Ranked variants of a minibinder against the molybdopterin synthase sulfur carrier subunit

Target, the sulfur carrier subunit from Pseudomonadota: MIKVLFFGPVADRVQTREMDIDYTDGMTLHDVTHKVGMLHPGALSVVSFIAVNQQQVHDKQTPLRDGDEIAFMAKFSGG

Starting binder, 93 residues: SREEKLERMVSSLREALAQGKSEQVLNALIIVLATQLHRNGMFKKLHEFMRRAIAADGDSEKIASELRKALGVGPTASLDEIIQGLKDFIRAN

The two are predicted to dock like this:
């Protein structure tokens, strides 16, 4: 299982704090982002930060492991 | 181990701080604290912290102030002291 967390405005748009996604071998951050976007169209448009296991990542091709935790967050600071 | 992962995280934040990457450190502190509040079921505190951090509108000192309040460190705590406060929070919970 991949655990997905939503914070702030992202949580408001998705209307939940978290969800689980079944892990499949070879799954990437892009796959998770795409699946969440299909379930909640438009909800991720405010996302500025994505974290894998509490570390910000920029590369959507980042490979995931079973049990990974993904966080979607909106912008906080001057960027 | 859990303690080893915590030490590596703290070391990484302190290294970034030593390199002058204060904005990166603040963003990381927000991510880690939000995740820890969520994991501990502290949803009222999580909601208030996130609301205030967003309202800071990218002002680094306002964000640091909200981190100080949430972690119970002094109002003039340095970023290093804020990092230590987060470490102590994780150990306690």

The site centered on the target's strands, where L5, F7, F49, A51, A71 and M73 formed a hydrophobic surface. Around it lay the target's charged R17, E18 and E69, polar Q54 and a loop bearing F76. All structures were modeled, so every effect on binding below is a prediction and not a measurement.

In the starting binder, helix 2 supplied most of the interface, from N27 to R39. Its H38 lay against target L5, F7 and R17 and hydrogen-bonded to E18, while its Q36 hydrogen-bonded to target Q54. Helix 3 added contacts with target F7, P9, R17, M73 and F76.

1. The mutant combining A34Q, R39E and D57S showed a large decrease in predicted affinity from the start. Binder A34 had rested against target F7, R39 had formed a salt bridge with target E69, and loop residue D57 had grazed target F76. The mutant could not be placed reliably, so its contacts were unknown. Crowding at F7 and repulsion between two glutamates were both plausible causes, but neither was isolated.

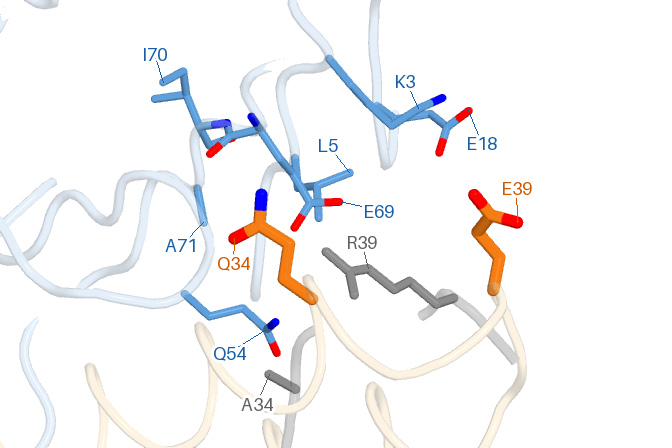
Binder mutations A34Q and R39E, laid onto the earlier pose near target L5, E18, Q54 and E69, with old side chains gray, new ones orange and target residues blue. Only one of the repeated predictions is pictured each time, with dashes for its possible hydrogen bonds; the text follows the consensus of the predictions, so the two can differ.

2. Together, E23H and I30L in helix 2 were predicted to impair binding severely. Binder E23 had made no lasting contact, whereas I30 had leaned on target F76. No trustworthy complex emerged for the mutant. Leucine branches farther from the backbone than isoleucine and may have fitted poorly beside F76, although the histidine could also have contributed.

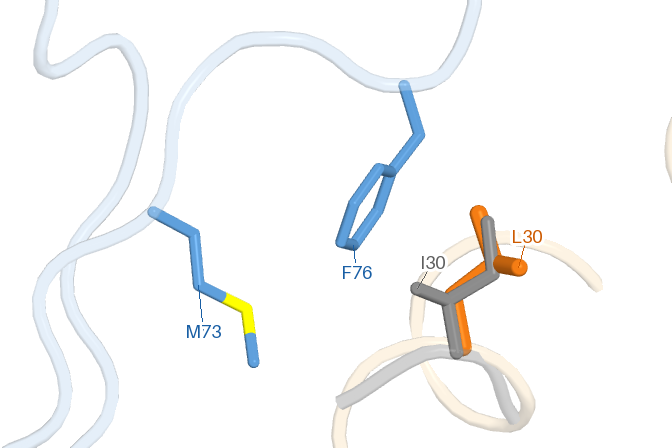
Binder mutation I30L with target M73 and F76.

3. With E23Y alone, predicted affinity decreased. Neither glutamate nor tyrosine at this helix 2 position held a steady contact with the target. Farther along the helix, target F49 lost its contact with binder N27 and gained one with I31. This suggested a shift in how the helix sat, but did not clearly explain the loss.

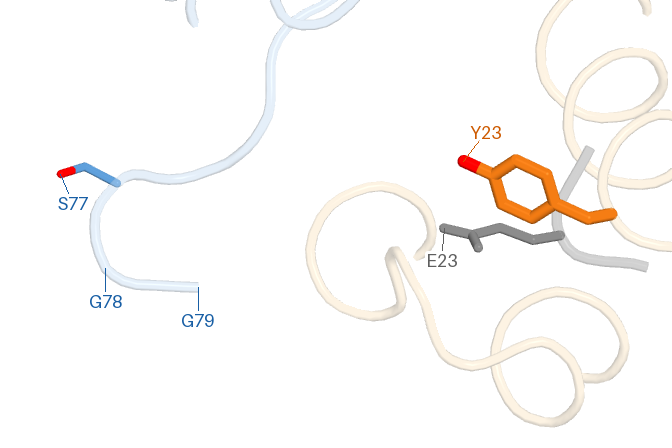
Binder mutation E23Y with target S77, G78 and G79.

4. L46Y, in helix 3, caused a large decrease in predicted affinity. The leucine had made a hydrophobic contact with target F7, and the mutant had no dependable binding mode. Tyrosine is larger and more rigid, and its hydroxyl needs a partner when buried, so it may not have suited the space beside that ring.

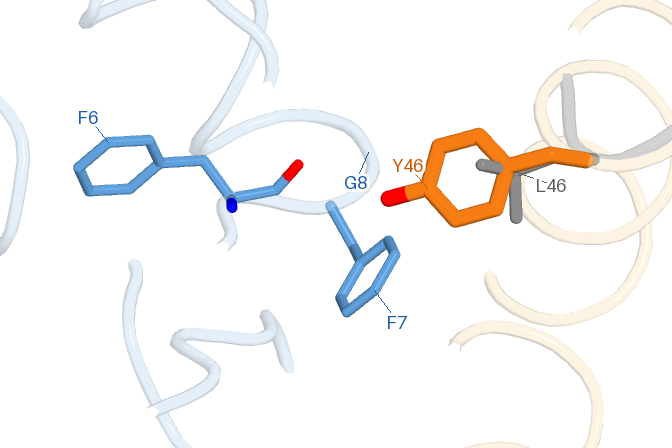
Binder mutation L46Y, laid onto the earlier pose beside target F6, F7 and G8.

5. Pairing A34Y with A53W was predicted to impair binding greatly. Binder A34 in helix 2 had touched target F7, and A53 in helix 3 had touched target F76. The mutant's position on the target was uncertain. An alanine in direct contact often marks a close approach of the helix, so either large ring may have held the proteins apart.

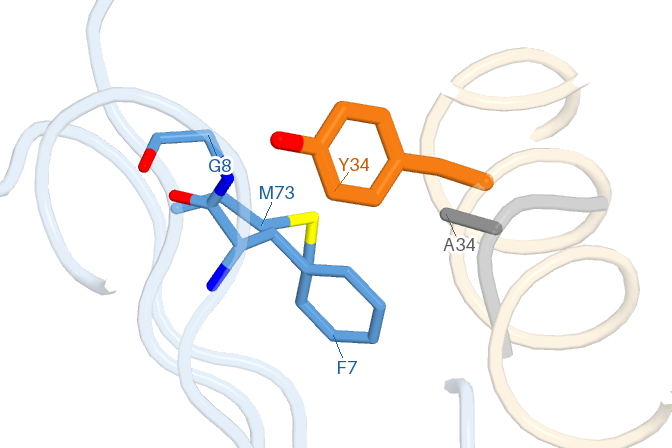
Binder mutation A34Y with target F7, G8 and M73.

6. For M50R in helix 3, predicted affinity decreased sharply. The methionine had lain against target M73 and F76, and modeling gave no reliable arrangement with arginine. A likely reason was the cost of bringing a charge onto a nonpolar surface. The starting binder remained the best design so far.

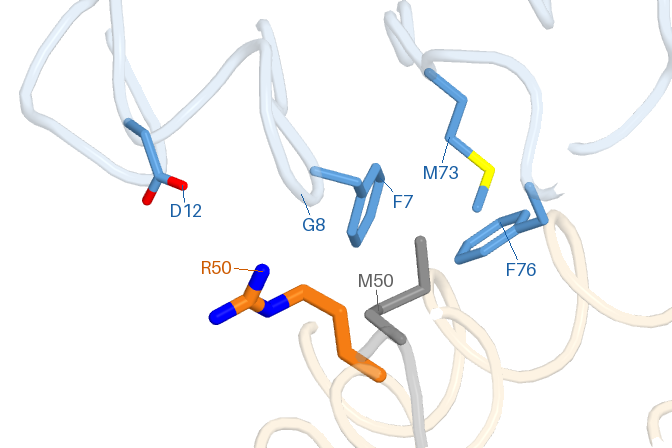
Binder mutation M50R with target F7, D12, M73 and F76.

7. The mutant carrying E23Q and T35I, both in helix 2, showed a large increase in predicted affinity. Binder T35 had contacted only target Q54, while I35 kept that contact and also reached F7, A71 and M73. Binder position 23 still had no steady partner. The gain came even though binder I31 lost target A51 and Q54, and binder M50 lost target M73. Replacing a hydroxyl with more hydrocarbon over the hydrophobic strands was the likelier cause, though T35I was not tested alone. Both mutations were carried forward.

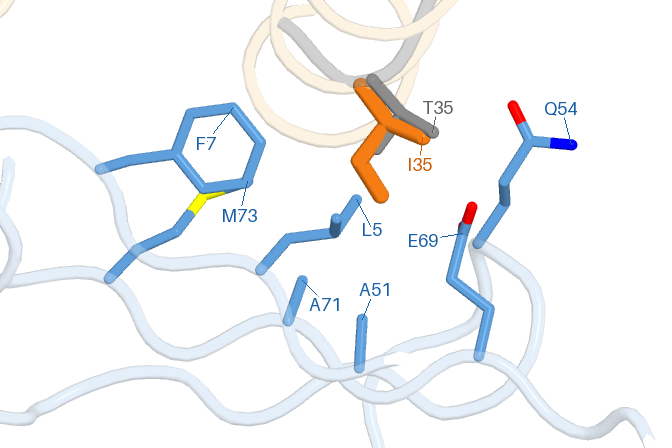
Binder mutation T35I with target F7, Q54, A71 and M73.

8. A34W, R39K and D57N together were predicted to impair binding severely relative to the best design so far. In that design, binder A34 met target F7, R39 paired with target E69, and D57 hydrogen-bonded to the backbone of target G78. The mutant's complex was too uncertain to show new contacts. As with glutamine and tyrosine, a larger residue at binder position 34 accompanied a large loss, which suggested crowding, but other mutations were present each time.

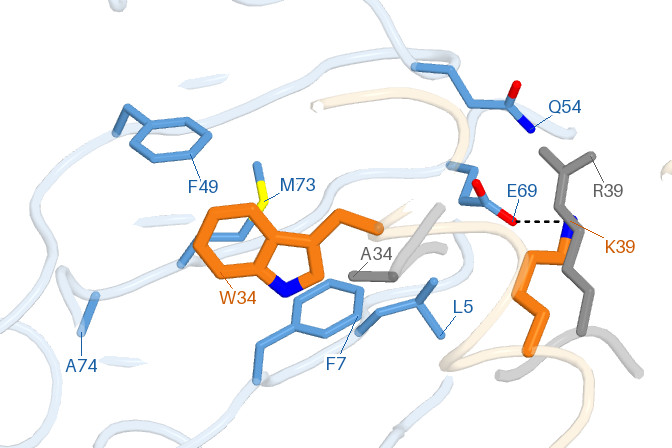
Binder mutations A34W and R39K with target F7, Q54, E69 and M73.

9. With K21Q, I30V and T76D, predicted affinity increased. Binder loop positions 21 and 76 had no stable target contact before or after. In helix 2, the smaller V30 still met target F76, which binder N27 now touched as well. Meanwhile, target F76 lost its contact with binder M50 and its backbone hydrogen bond to G58, and binder D57 lost its bond to target G78. Valine may have let the target loop settle differently while keeping isoleucine's branching near the backbone, but no single mutation could be credited. All three were kept.

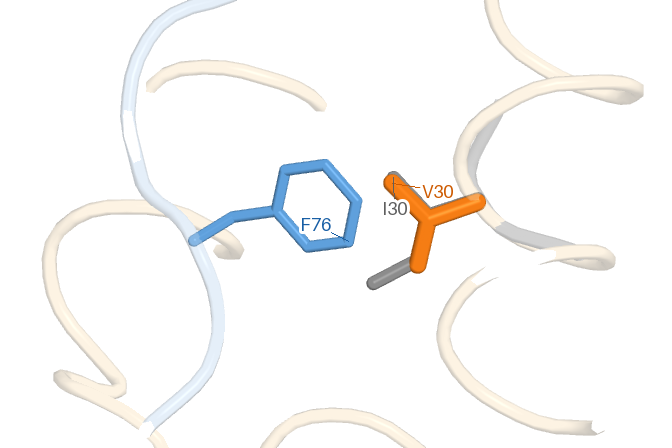
Binder mutation I30V with target F76.

10. S12D, in helix 1, left predicted affinity about the same. The serine had no regular partner, and the aspartate only brushed target Q55. So marginal a polar contact probably offered little over exposure to water, and the mutation was not retained.

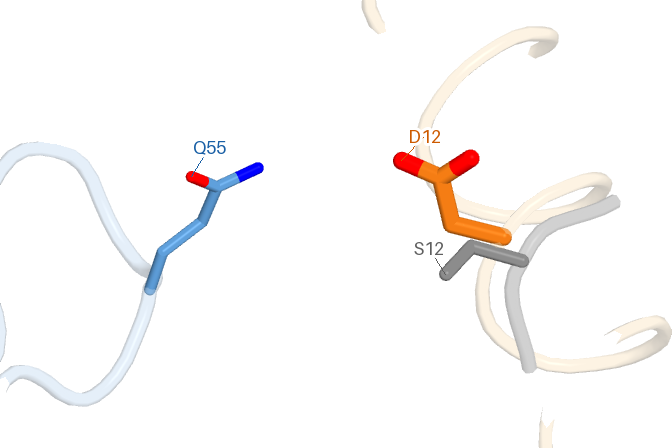
Binder mutation S12D with target Q55.

11. H47D, in helix 3, was predicted to improve binding. The histidine had made no persistent contact, whereas the aspartate formed a salt bridge with target R17. Because this was the only mutation, the benefit belonged to it, most likely through the new charge pair beside the hydrophobic surface. This mutant became the best design so far.

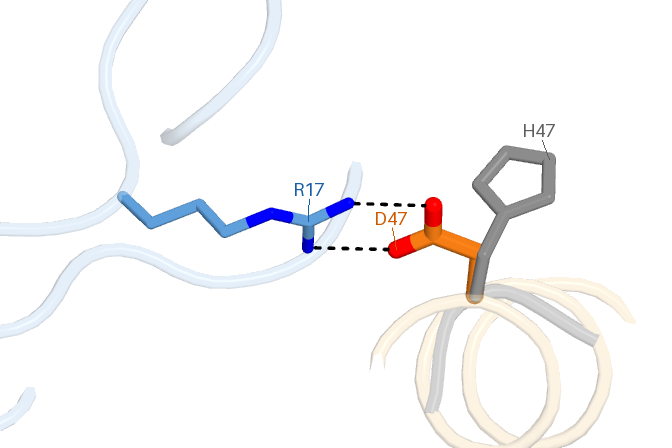
Binder mutation H47D with target R17.

12. The helix 2 mutation I31L decreased predicted affinity. Isoleucine had contacted target M73 and F76. Leucine kept M73 but exchanged F76 for A51 and Q56, while binder R39 gained a contact with target Q54. The new contacts apparently did not make up for leaving the aromatic ring, which suggested that shape mattered even between side chains of equal size. I31 stayed.

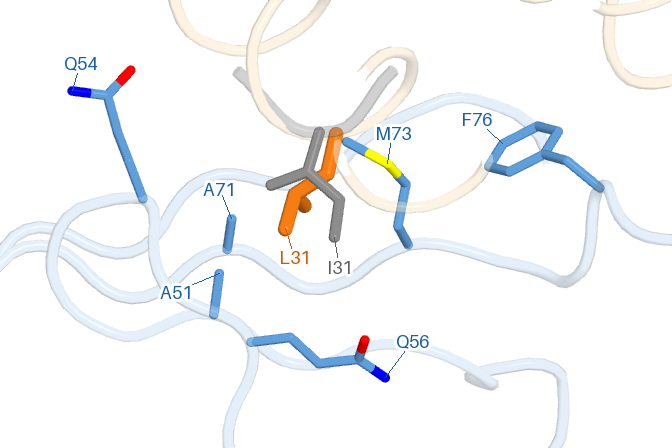
Binder mutation I31L with target A51, Q56, M73 and F76.

13. F43L, in helix 3, made no appreciable difference to predicted binding. Leucine lay against target R17 as phenylalanine had, although binder H38 lost its own contact with that arginine. An aromatic ring therefore seemed unnecessary here, but leucine offered no advantage and was not adopted.

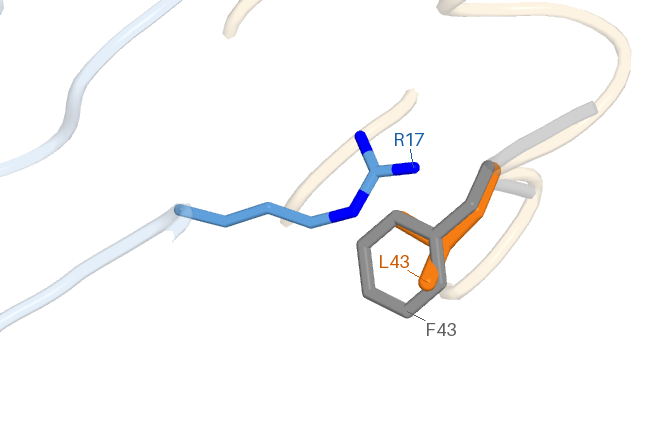
Binder mutation F43L with target R17.

14. With K5A in helix 1, predicted affinity was essentially unchanged. Neither lysine nor alanine engaged the target, consistent with a position outside the interface. The binder kept K5.

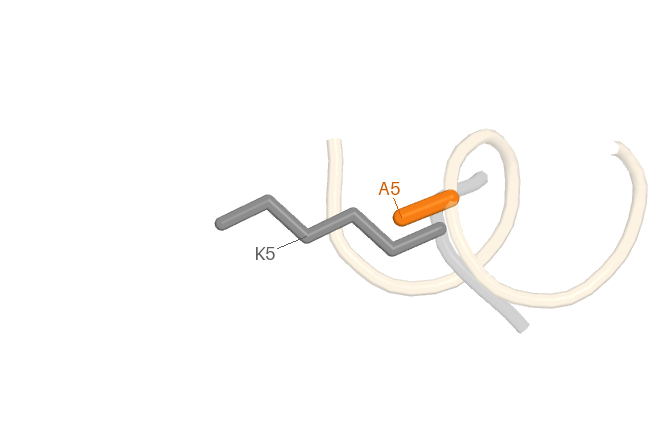
Binder mutation K5A, with no target residue close enough to be drawn.

15. I63V, in helix 4, was predicted to bind about as well as the best design so far. Isoleucine had skimmed target F76, and valine lightly touched F76 and S77. Binder Q23 gained a contact with target G79, and binder G58 formed a backbone hydrogen bond with target G78. These terminal glycines are probably flexible, which may explain why the additions counted for little. The mutation was set aside.

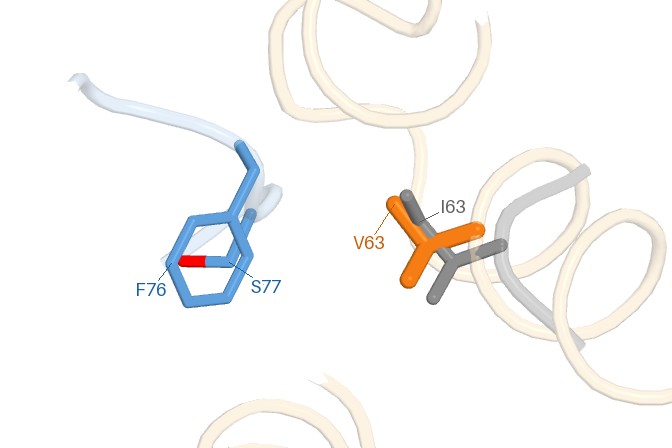
Binder mutation I63V with target F76 and S77.

16. R39K alone, in helix 2, had little effect on predicted affinity. Lysine preserved the salt bridge with target E69, while binder V32 lost its contact with target Q54. Either positive side chain seemed adequate, and R39 was retained. The loss in mutant 8 was thus more plausibly due to A34W or D57N, although that mutant had a different parent.

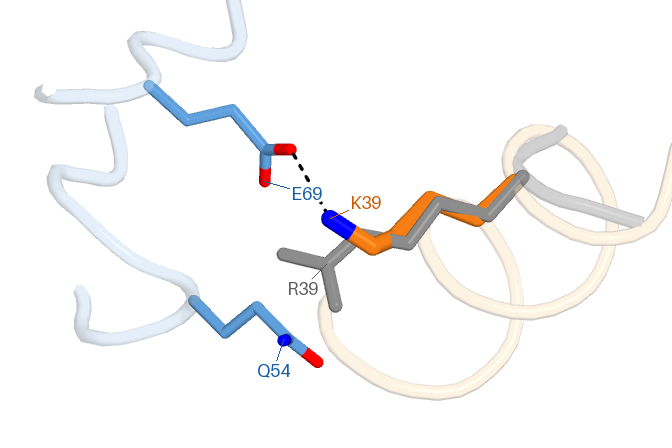
Binder mutation R39K with target Q54 and E69.

The best design overall was mutant 11, which carried K21Q, E23Q, I30V, T35I, H47D and T76D. Its predicted affinity was far higher than that of the start, and its interface was modeled with confidence.

Final sequence: SREEKLERMVSSLREALAQGQSQQVLNALVIVLAIQLHRNGMFKKLDEFMRRAIAADGDSEKIASELRKALGVGPDASLDEIIQGLKDFIRAN

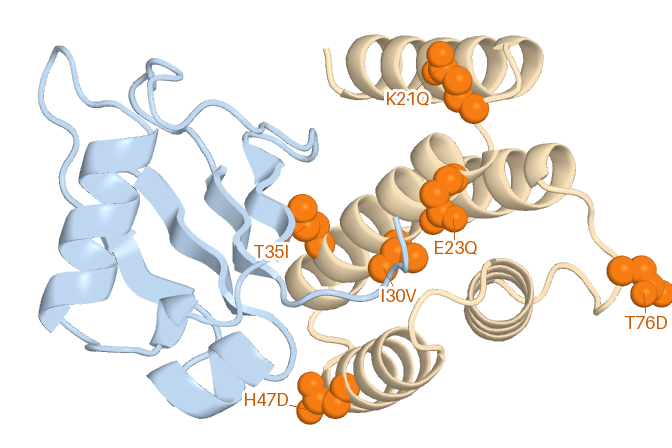
The whole final complex, with the target pale blue, the binder pale orange and side chains that differ from the start as orange spheres.

For this target, the predictions favored a closely fitted hydrophobic face on helix 2. Binder I35, which arrived with the largest gain, covered target L5, F7, Q54, A71 and M73 in the final design. Target F7 was also met by a small alanine at binder position 34 and a leucine at 46. Target F76 was held by binder N27, V30 and I31, with isoleucine preferred to leucine at 31.

Around that center, the predictions favored complementary charges: aspartate at binder position 47 for target R17, and arginine or lysine at 39 for target E69. Phenylalanine and leucine served about equally at binder position 43. The final model also had hydrogen bonds from binder N27, Q36 and H38 to target S77, Q54 and E18, respectively, and contacts from binder V32 and I54 to target Q54 and P9. Those binder positions were never varied, so their importance remained untested.

The clearest things to avoid were tyrosine at binder position 46 and arginine at 50, each predicted to impair binding severely on its own. Tyrosine at 23 carried a smaller, unexplained cost. Larger residues at 34, leucine at 30, glutamate at 39 and tryptophan at 53 were also suspect, though they appeared only alongside other mutations. Overall, the predictions favored aliphatic side chains of the right size and shape against target F7, M73 and F76, with charges placed where the target offered an opposite one.